Researcher: The target is an MPN domain-containing protein from Gammaproteobacteria.

Target sequence: MNLLRPRIALLEYEVFMVVFLDSQHKVIAIEEMFRGSISSASVYPREVAKAVLMHNAVAVIFAHNHPSGQTDPSLADKDITHALMNALSLFDVRVLDHFIFGAGPTVSMAERGML

Starting nanobody, numbered sequentially: EVQLVESGGGLVQAGDSLRLSCTASGRTFSSYSMAWFRQAPGKEREFVSVIRLGSGTTDYADSVRGRFSISADSAKNTVYLQMNSLKPEDTAVYYCAVSELPILDRNVLLQFIDHWGQGTQVTVSS

Predicted complex (target, then binder):
């Protein structure tokens, strides 16, 4: 069973999840960090950075859902992903991917060249 | 419940080719990666190859790049591994695996496998 999909795929609201990884890319933790419309106004890089440091993570994977079912990344998704990447780069923490869940196929922003 | 059935394993000589097949049954995936892993006696299971069925993007372990080729027939829910120029070190049980995430990082992929096949033995004699 997918560690992420049962938690968020069917929700009627957006949630933003972070997978924290160690230096061997083993999962340390998976946390829901934000709820509601995912944007620069609702996702706080400071809080993500604090959680990264608390877990001693060296890499992360982001995930969020679109309750509409559409999985194409929005401009807001791209903007917040880049803001998070910029913030975490100061601590040498890599963002490996950002998955978007909806009714159709899950989208990888990394595979789309959007990271 | 998803079930994965591998076929095509066997005994061959070094330099030969084999083609493995893996058919998924149960439910239709909305998106997923299908992969091959292998495990030699006394060793840990290791990544061989992955294909993301939506985009067709593939990746390979360095030890098989250029010799092995992964492909898929989405209409049949089947993935193939064409193994050319086989070497004795390719001897292993080959496992088909599915992740319901389109994982790109081969180092992470193992932790996000949702279903494993039973394995098929490939033996390469010198």
């Amino acid at each position: 069973m997918n560690l992420l999909r049962p938690r968020i795929a069917l929700l009627e609201y957006e949630v933003f999840m972070v997978v924290f990884l160690d230096s061997q890319h083993k999962v340390i933790a998976i946390e829901e960090m934000f709820r509601g419309s995912i944007s620069s106004a609702s996702v706080y890089p400071r809080e993500v950075a604090k959680a990264v440091l608390m877990h001693n993570a060296v890499a992360v994977i982001f995930a969020h859902n679109h309750p509409s079912g559409q999985t194409d990344p929005s401009l807001a998704d791209k903007d917040i992903t880049h803001a998070l990447m910029n913030a975490l780069s100061l601590f040498d923490v890599r963002v490996l991917d950002h998955f978007i869940f909806g009714a159709g196929p899950t989208v990888s922003m990394a595979e789309r060249g959007m990271l | 419940e998803v079930q994965l059935v591998e076929s095509g394993g066997g005994l061959v000589q070094a330099g030969d080719s084999l083609r493995l097949s893996c058919t998924a049954s149960g439910r239709t995936f909305s998106s997923y990666s299908m992969a091959w892993f292998r495990q030699a006696p006394g060793k840990e299971r290791e990544f061989v190859s992955v294909i993301r069925l939506g985009s067709g993007t593939t990746d390979y372990a360095d030890s098989v790049r250029g010799r092995f080729s992964i492909s898929a027939d989405s209409a049949k829910n089947t993935v193939y591994l064409q193994m050319n120029s086989l070497k004795p070190e390719d001897t292993a049980v080959y496992y088909c695996a599915v992740s319901e995430l389109p994982i790109l990082d081969r180092n992470v992929l193992l932790q996000f496998i949702d279903h494993w096949g039973q394995g098929t033995q490939v033996t390469v004699s010198s």

Modeller: All structures and binding effects here are computed, not measured.

Researcher: What does changing the binder's tyrosine 32 to glutamine, in CDR1, do?

Modeller: It is predicted to be beneficial, and this variant becomes the reference. Neither residue contacts the target steadily. Binder Ser55 gains packing and a backbone hydrogen bond with target Glu111, while binder Ser31 stops resting against target Thr106, so any benefit seems indirect.

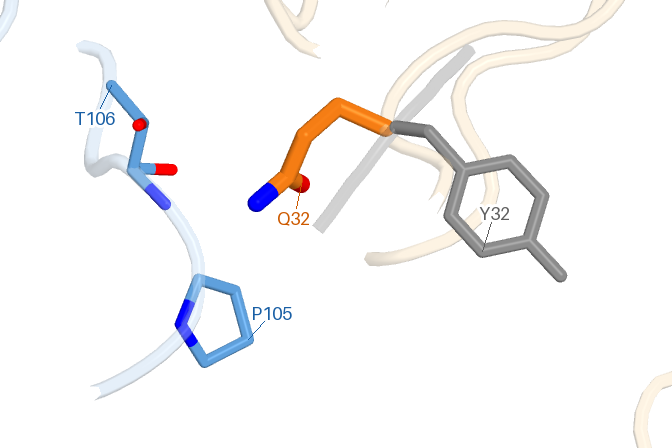
Tyrosine 32 to glutamine near target Pro105 and Thr106, with the old side chain gray, the new one orange and target residues blue. Each close-up shows one of several predicted models, with close polar atoms joined by dashes; the discussion ignores those that don't recur across predictions.

Researcher: What about arginine 106 to proline with phenylalanine 112 to leucine, in CDR3?

Modeller: Predicted affinity decreases sharply. Position 106 has no stable contact either way. Phe112 lies against target Leu4 and Val27, whereas leucine meets Leu3 instead. Losing that hydrophobic fit may matter, but the proline could contribute too.

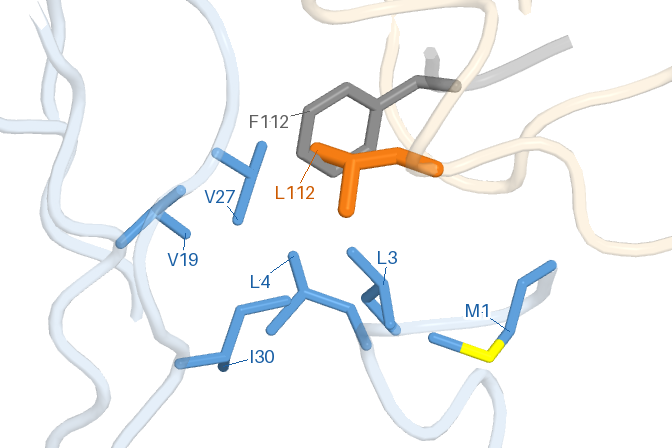
Phenylalanine 112 to leucine, with target Leu3, Leu4 and Val27.

Researcher: And phenylalanine 112 to lysine with aspartate 114 to glycine?

Modeller: This variant is predicted to bind far more weakly. It replaces a ring on a hydrophobic patch with a charge, and removes a CDR3 side chain that grazes target Met1 and Asn2. Its placement is too uncertain to describe new contacts.

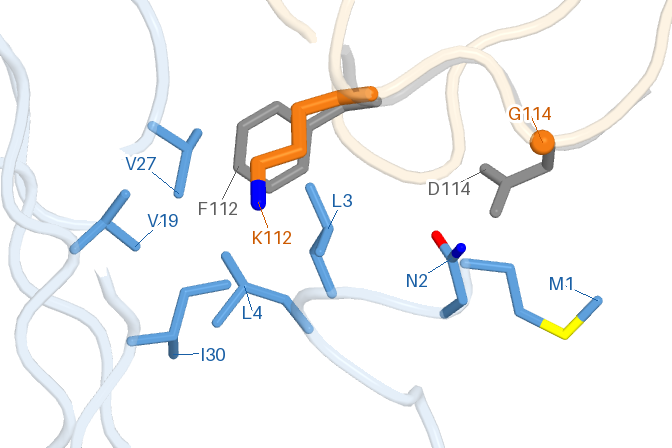
Phenylalanine 112 to lysine and aspartate 114 to glycine, overlaid on the reference pose near target Asn2, Leu4 and Val27.

Researcher: What does phenylalanine 112 to leucine do alone?

Modeller: It is predicted to be deleterious. Leucine keeps target Val27 but loses Leu4, suggesting that it cannot span the patch as the ring does. Binder Ser55 also loses its backbone hydrogen bond to target Glu111.

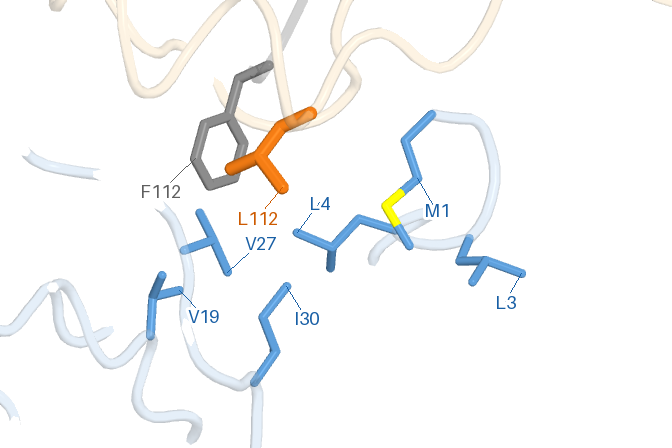
Phenylalanine 112 to leucine, with target Leu4, Val19 and Val27.

Researcher: How about glutamine 32 to asparagine with phenylalanine 112 to tyrosine?

Modeller: Predicted affinity decreases greatly. Position 32 still lacks a steady partner, while tyrosine keeps target Val27 and trades Leu4 for Met1. Its hydroxyl may suit this nonpolar patch poorly, though neither substitution is isolated.

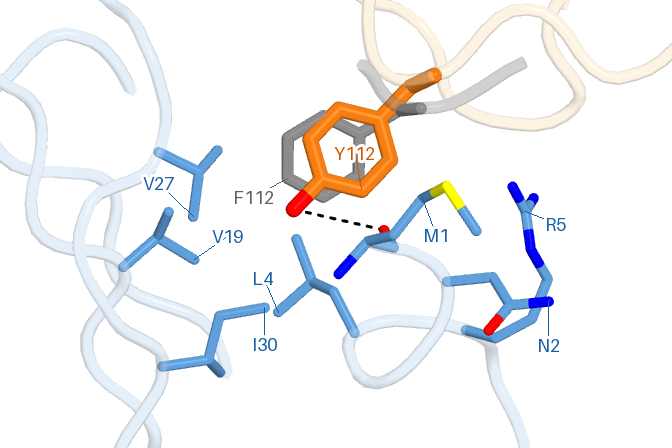
Phenylalanine 112 to tyrosine, with target Met1, Leu4 and Val27.

Researcher: And serine 55 to arginine in CDR2, with glutamine 111 to asparagine in CDR3?

Modeller: The pair is predicted to bind more weakly. Arginine loses serine's hydrogen bonds to target Glu111 and sits near the positive Arg112. Gln111 hydrogen-bonds to the target backbone at His25 and Val27; the shorter asparagine keeps only the His25 bond. Either loss could matter.

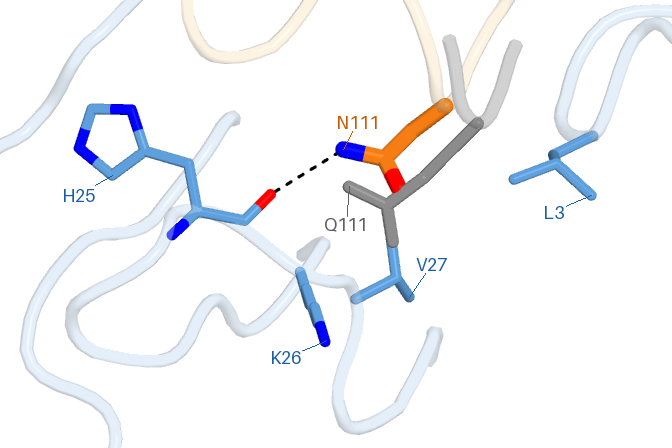
Glutamine 111 to asparagine, with target His25, Lys26 and Val27.

Researcher: What happens with asparagine 107 to leucine, in CDR3?

Modeller: Predicted affinity decreases. Asparagine only brushes target Gln24 and His25, whereas leucine settles against both. The added contact does not explain the result, though this polar spot may disfavor a hydrophobic group.

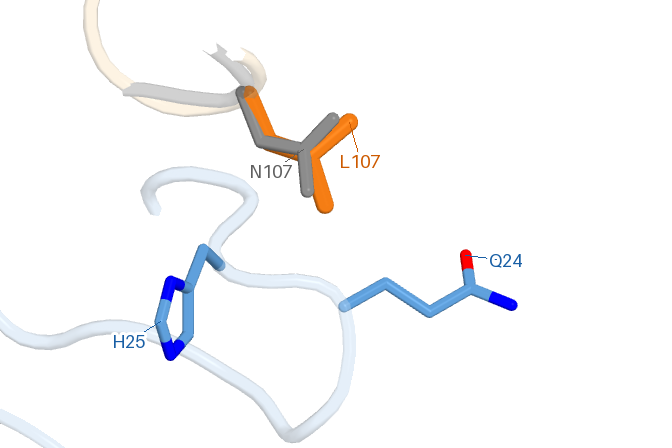
Asparagine 107 to leucine, with target Gln24 and His25.

Researcher: And serine 55 to asparagine?

Modeller: It is predicted to be neutral, so the reference keeps serine. Asparagine retains the packing and backbone hydrogen bond with target Glu111 but loses the side-chain bond. A new salt bridge between binder Glu100 and target Arg5 may compensate.

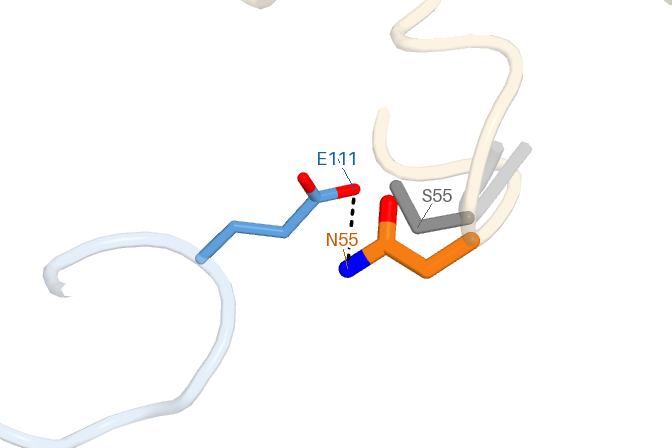
Serine 55 to asparagine, with target Glu111.

Researcher: What about arginine 52 to asparagine with serine 55 to arginine, both in CDR2?

Modeller: Together they are predicted to be deleterious. At position 52, a salt bridge to target Glu111 becomes a hydrogen bond. Arg55 bonds to that glutamate's backbone but lies near target Arg112, so the positive charge may be less well placed.

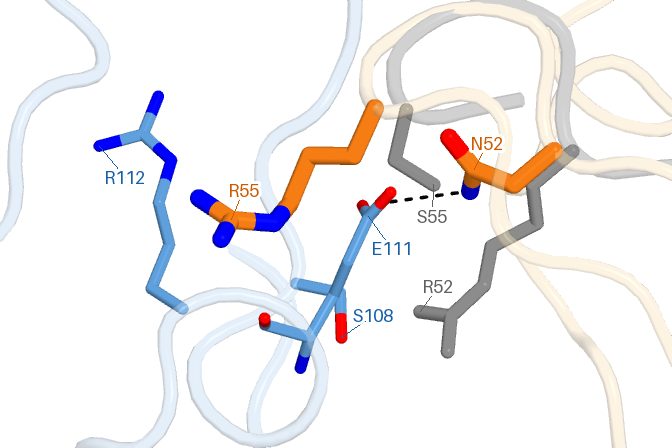
Arginine 52 to asparagine and serine 55 to arginine, with target Glu111 and Arg112.

Researcher: And phenylalanine 29 to isoleucine in CDR1, with phenylalanine 112 to leucine?

Modeller: This variant is predicted to bind more weakly. Position 29 has no lasting contact before or after. Leu112 leaves target Leu4 and Val27 and merely grazes Asn2. Binder Glu100 gains a salt bridge to target Arg5, apparently not enough to compensate.

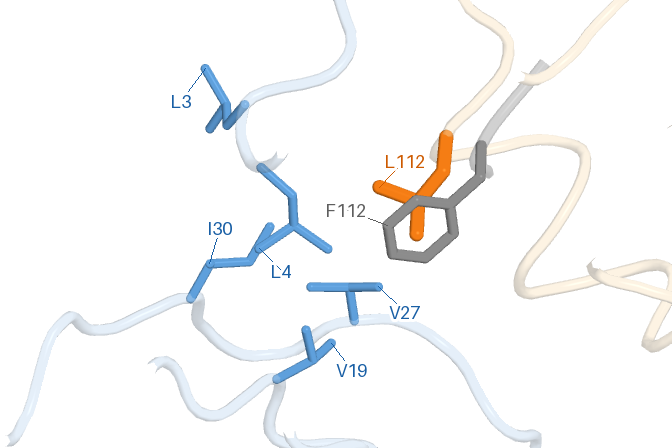
Phenylalanine 112 to leucine, with target Leu3, Leu4 and Val27.

Researcher: How does valine 108 to tyrosine, in CDR3, fare?

Modeller: It is predicted to be strongly deleterious. Tyrosine keeps valine's contacts with target His25 and Ile61 and adds Leu96, but binder Pro102 loses contact with target Thr106. The larger ring may displace the loop.

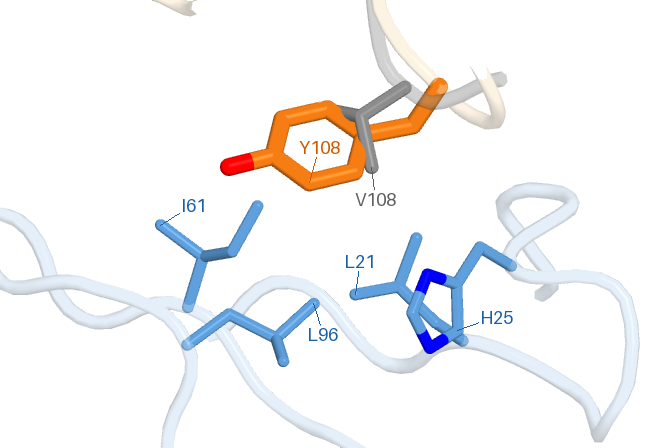
Valine 108 to tyrosine, with target His25, Ile61 and Leu96.

Researcher: And phenylalanine 29 to leucine?

Modeller: Predicted affinity is essentially unchanged, consistent with neither residue steadily touching the target. The reference keeps phenylalanine.

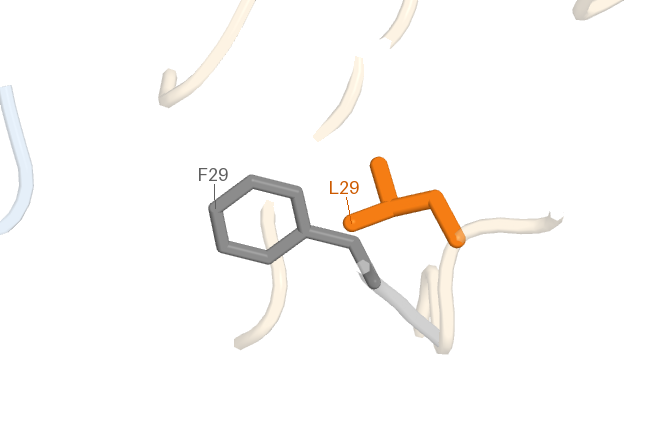
Phenylalanine 29 to leucine, with the old binder overlaid on the new pose and no target residue close enough to draw.

Researcher: What about asparagine 107 to threonine with aspartate 114 to glycine?

Modeller: Predicted affinity decreases. Threonine rests against target His25, which asparagine only skims, and glycine loses aspartate's faint contact with target Met1 and Asn2. These small changes offer no clear explanation, although glycine might loosen the loop.

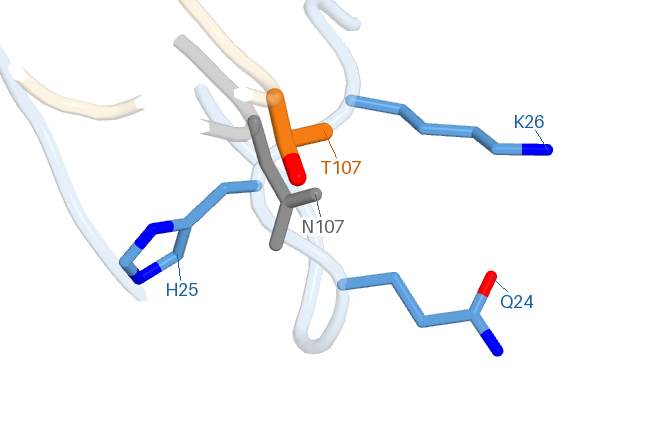
Asparagine 107 to threonine, with target Gln24, His25 and Lys26.

Researcher: And glycine 54 to arginine in CDR2, with arginine 106 to proline?

Modeller: This variant is predicted to bind more tightly and becomes the reference, carrying both substitutions. Glycine hardly reaches target Glu111, whereas arginine lies against both Glu111 and Arg112, despite the latter's like charge. Binder Glu100 gains a hydrogen bond to target Asn2 and a salt bridge to Arg5, though binder Pro102 leaves target Thr106. Pro106 has no steady contact but might stiffen CDR3. Neither substitution can be credited alone.

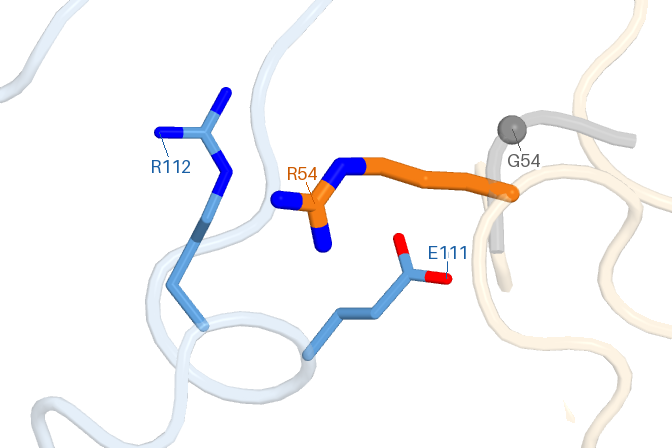
Glycine 54 to arginine, with target Glu111 and Arg112.

Researcher: What follows from glutamine 111 to glutamate with phenylalanine 112 to leucine?

Modeller: Predicted affinity decreases steeply. Glutamate loses both hydrogen bonds to the target backbone, perhaps because it lacks glutamine's donor group. In this reference Phe112 nestles among target Leu3, Leu4, Val19 and Val27, while leucine only brushes Leu3. CDR2 loses contacts too.

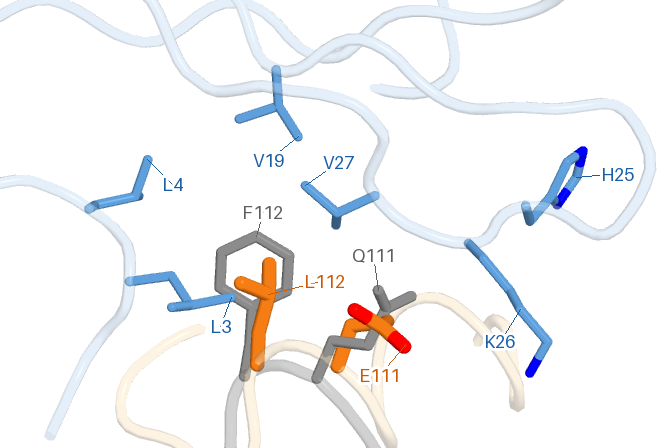
Glutamine 111 to glutamate and phenylalanine 112 to leucine, with target Leu3, Leu4, His25 and Val27.

Researcher: And asparagine 107 to arginine?

Modeller: It is predicted to be deleterious. Asn107 now hydrogen-bonds to the backbone of target Gln24. Arginine exchanges that for a bond to His25 and packing against both residues, suggesting that the short amide's fit matters more than added contact.

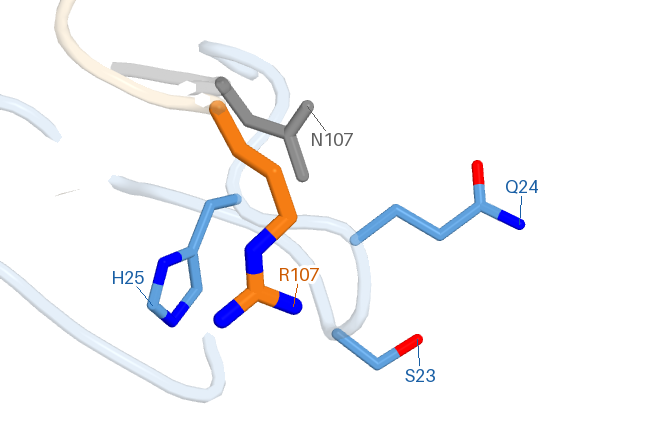
Asparagine 107 to arginine, with target Gln24 and His25.

Researcher: How about valine 108 to glutamine with glutamine 111 to methionine?

Modeller: The pair is predicted to bind much more weakly. Position 108 goes from resting on target His25 to making only glancing contacts. Methionine gains a backbone-to-backbone bond with target Leu3 but lacks glutamine's bonds to His25 and Val27. Binder Ser55 also loses its bonds to target Glu111, so the whole interface may shift.

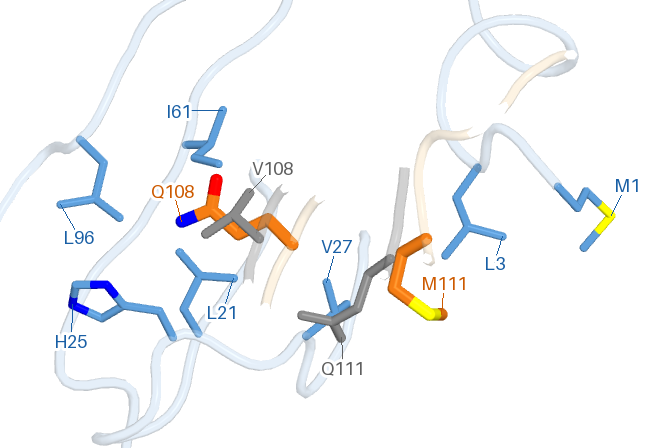
Valine 108 to glutamine and glutamine 111 to methionine, with target Leu3, His25, Val27 and Ile61.

Researcher: Which design is best overall?

Modeller: The one combining tyrosine 32 to glutamine, glycine 54 to arginine and arginine 106 to proline. It is predicted to bind far more tightly than the start, with moderate confidence in the modelled interface.

Its sequence: EVQLVESGGGLVQAGDSLRLSCTASGRTFSSQSMAWFRQAPGKEREFVSVIRLRSGTTDYADSVRGRFSISADSAKNTVYLQMNSLKPEDTAVYYCAVSELPILDPNVLLQFIDHWGQGTQVTVSS

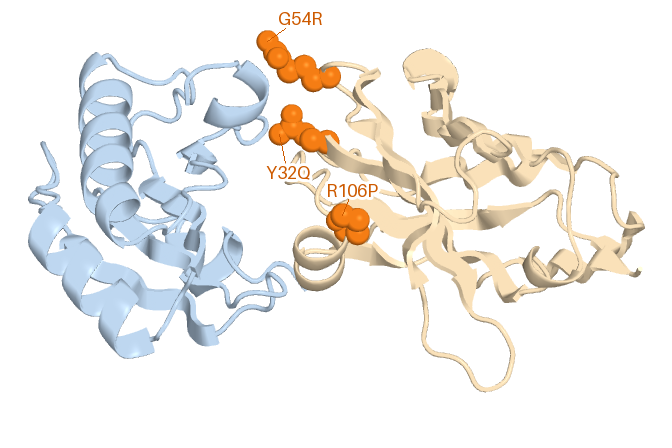
The final complex, with the target pale blue, the binder pale orange and the side chains that differ from the start as orange spheres.

Researcher: What does this target want from a binder?

Modeller: In CDR3, the predictions favor phenylalanine at 112 for the hydrophobic patch around target Leu4 and Val27, and compact Val108 and polar Asn107 beside target His25 and Gln24. They also favor Gln111, whose amide reaches the target backbone, although it is only ever changed alongside another residue. Binder Leu101, Pro102 and Ile103 cover target Phe99, and binder Glu100 pairs with target Arg5, but no variant substitutes them.

In CDR2, they favor surrounding target Glu111 with arginines at 52 and 54 and a small hydrogen-bonding residue at 55, with the support for Arg54 inseparable from Pro106. In CDR1, they prefer glutamine to tyrosine at 32, where it ultimately bonds to the backbone of target Thr106.

They disfavor leucine at 112, a bulky ring at 108, leucine or arginine at 107, and the combinations that replace Gln111 or Phe112 or put arginine at 55.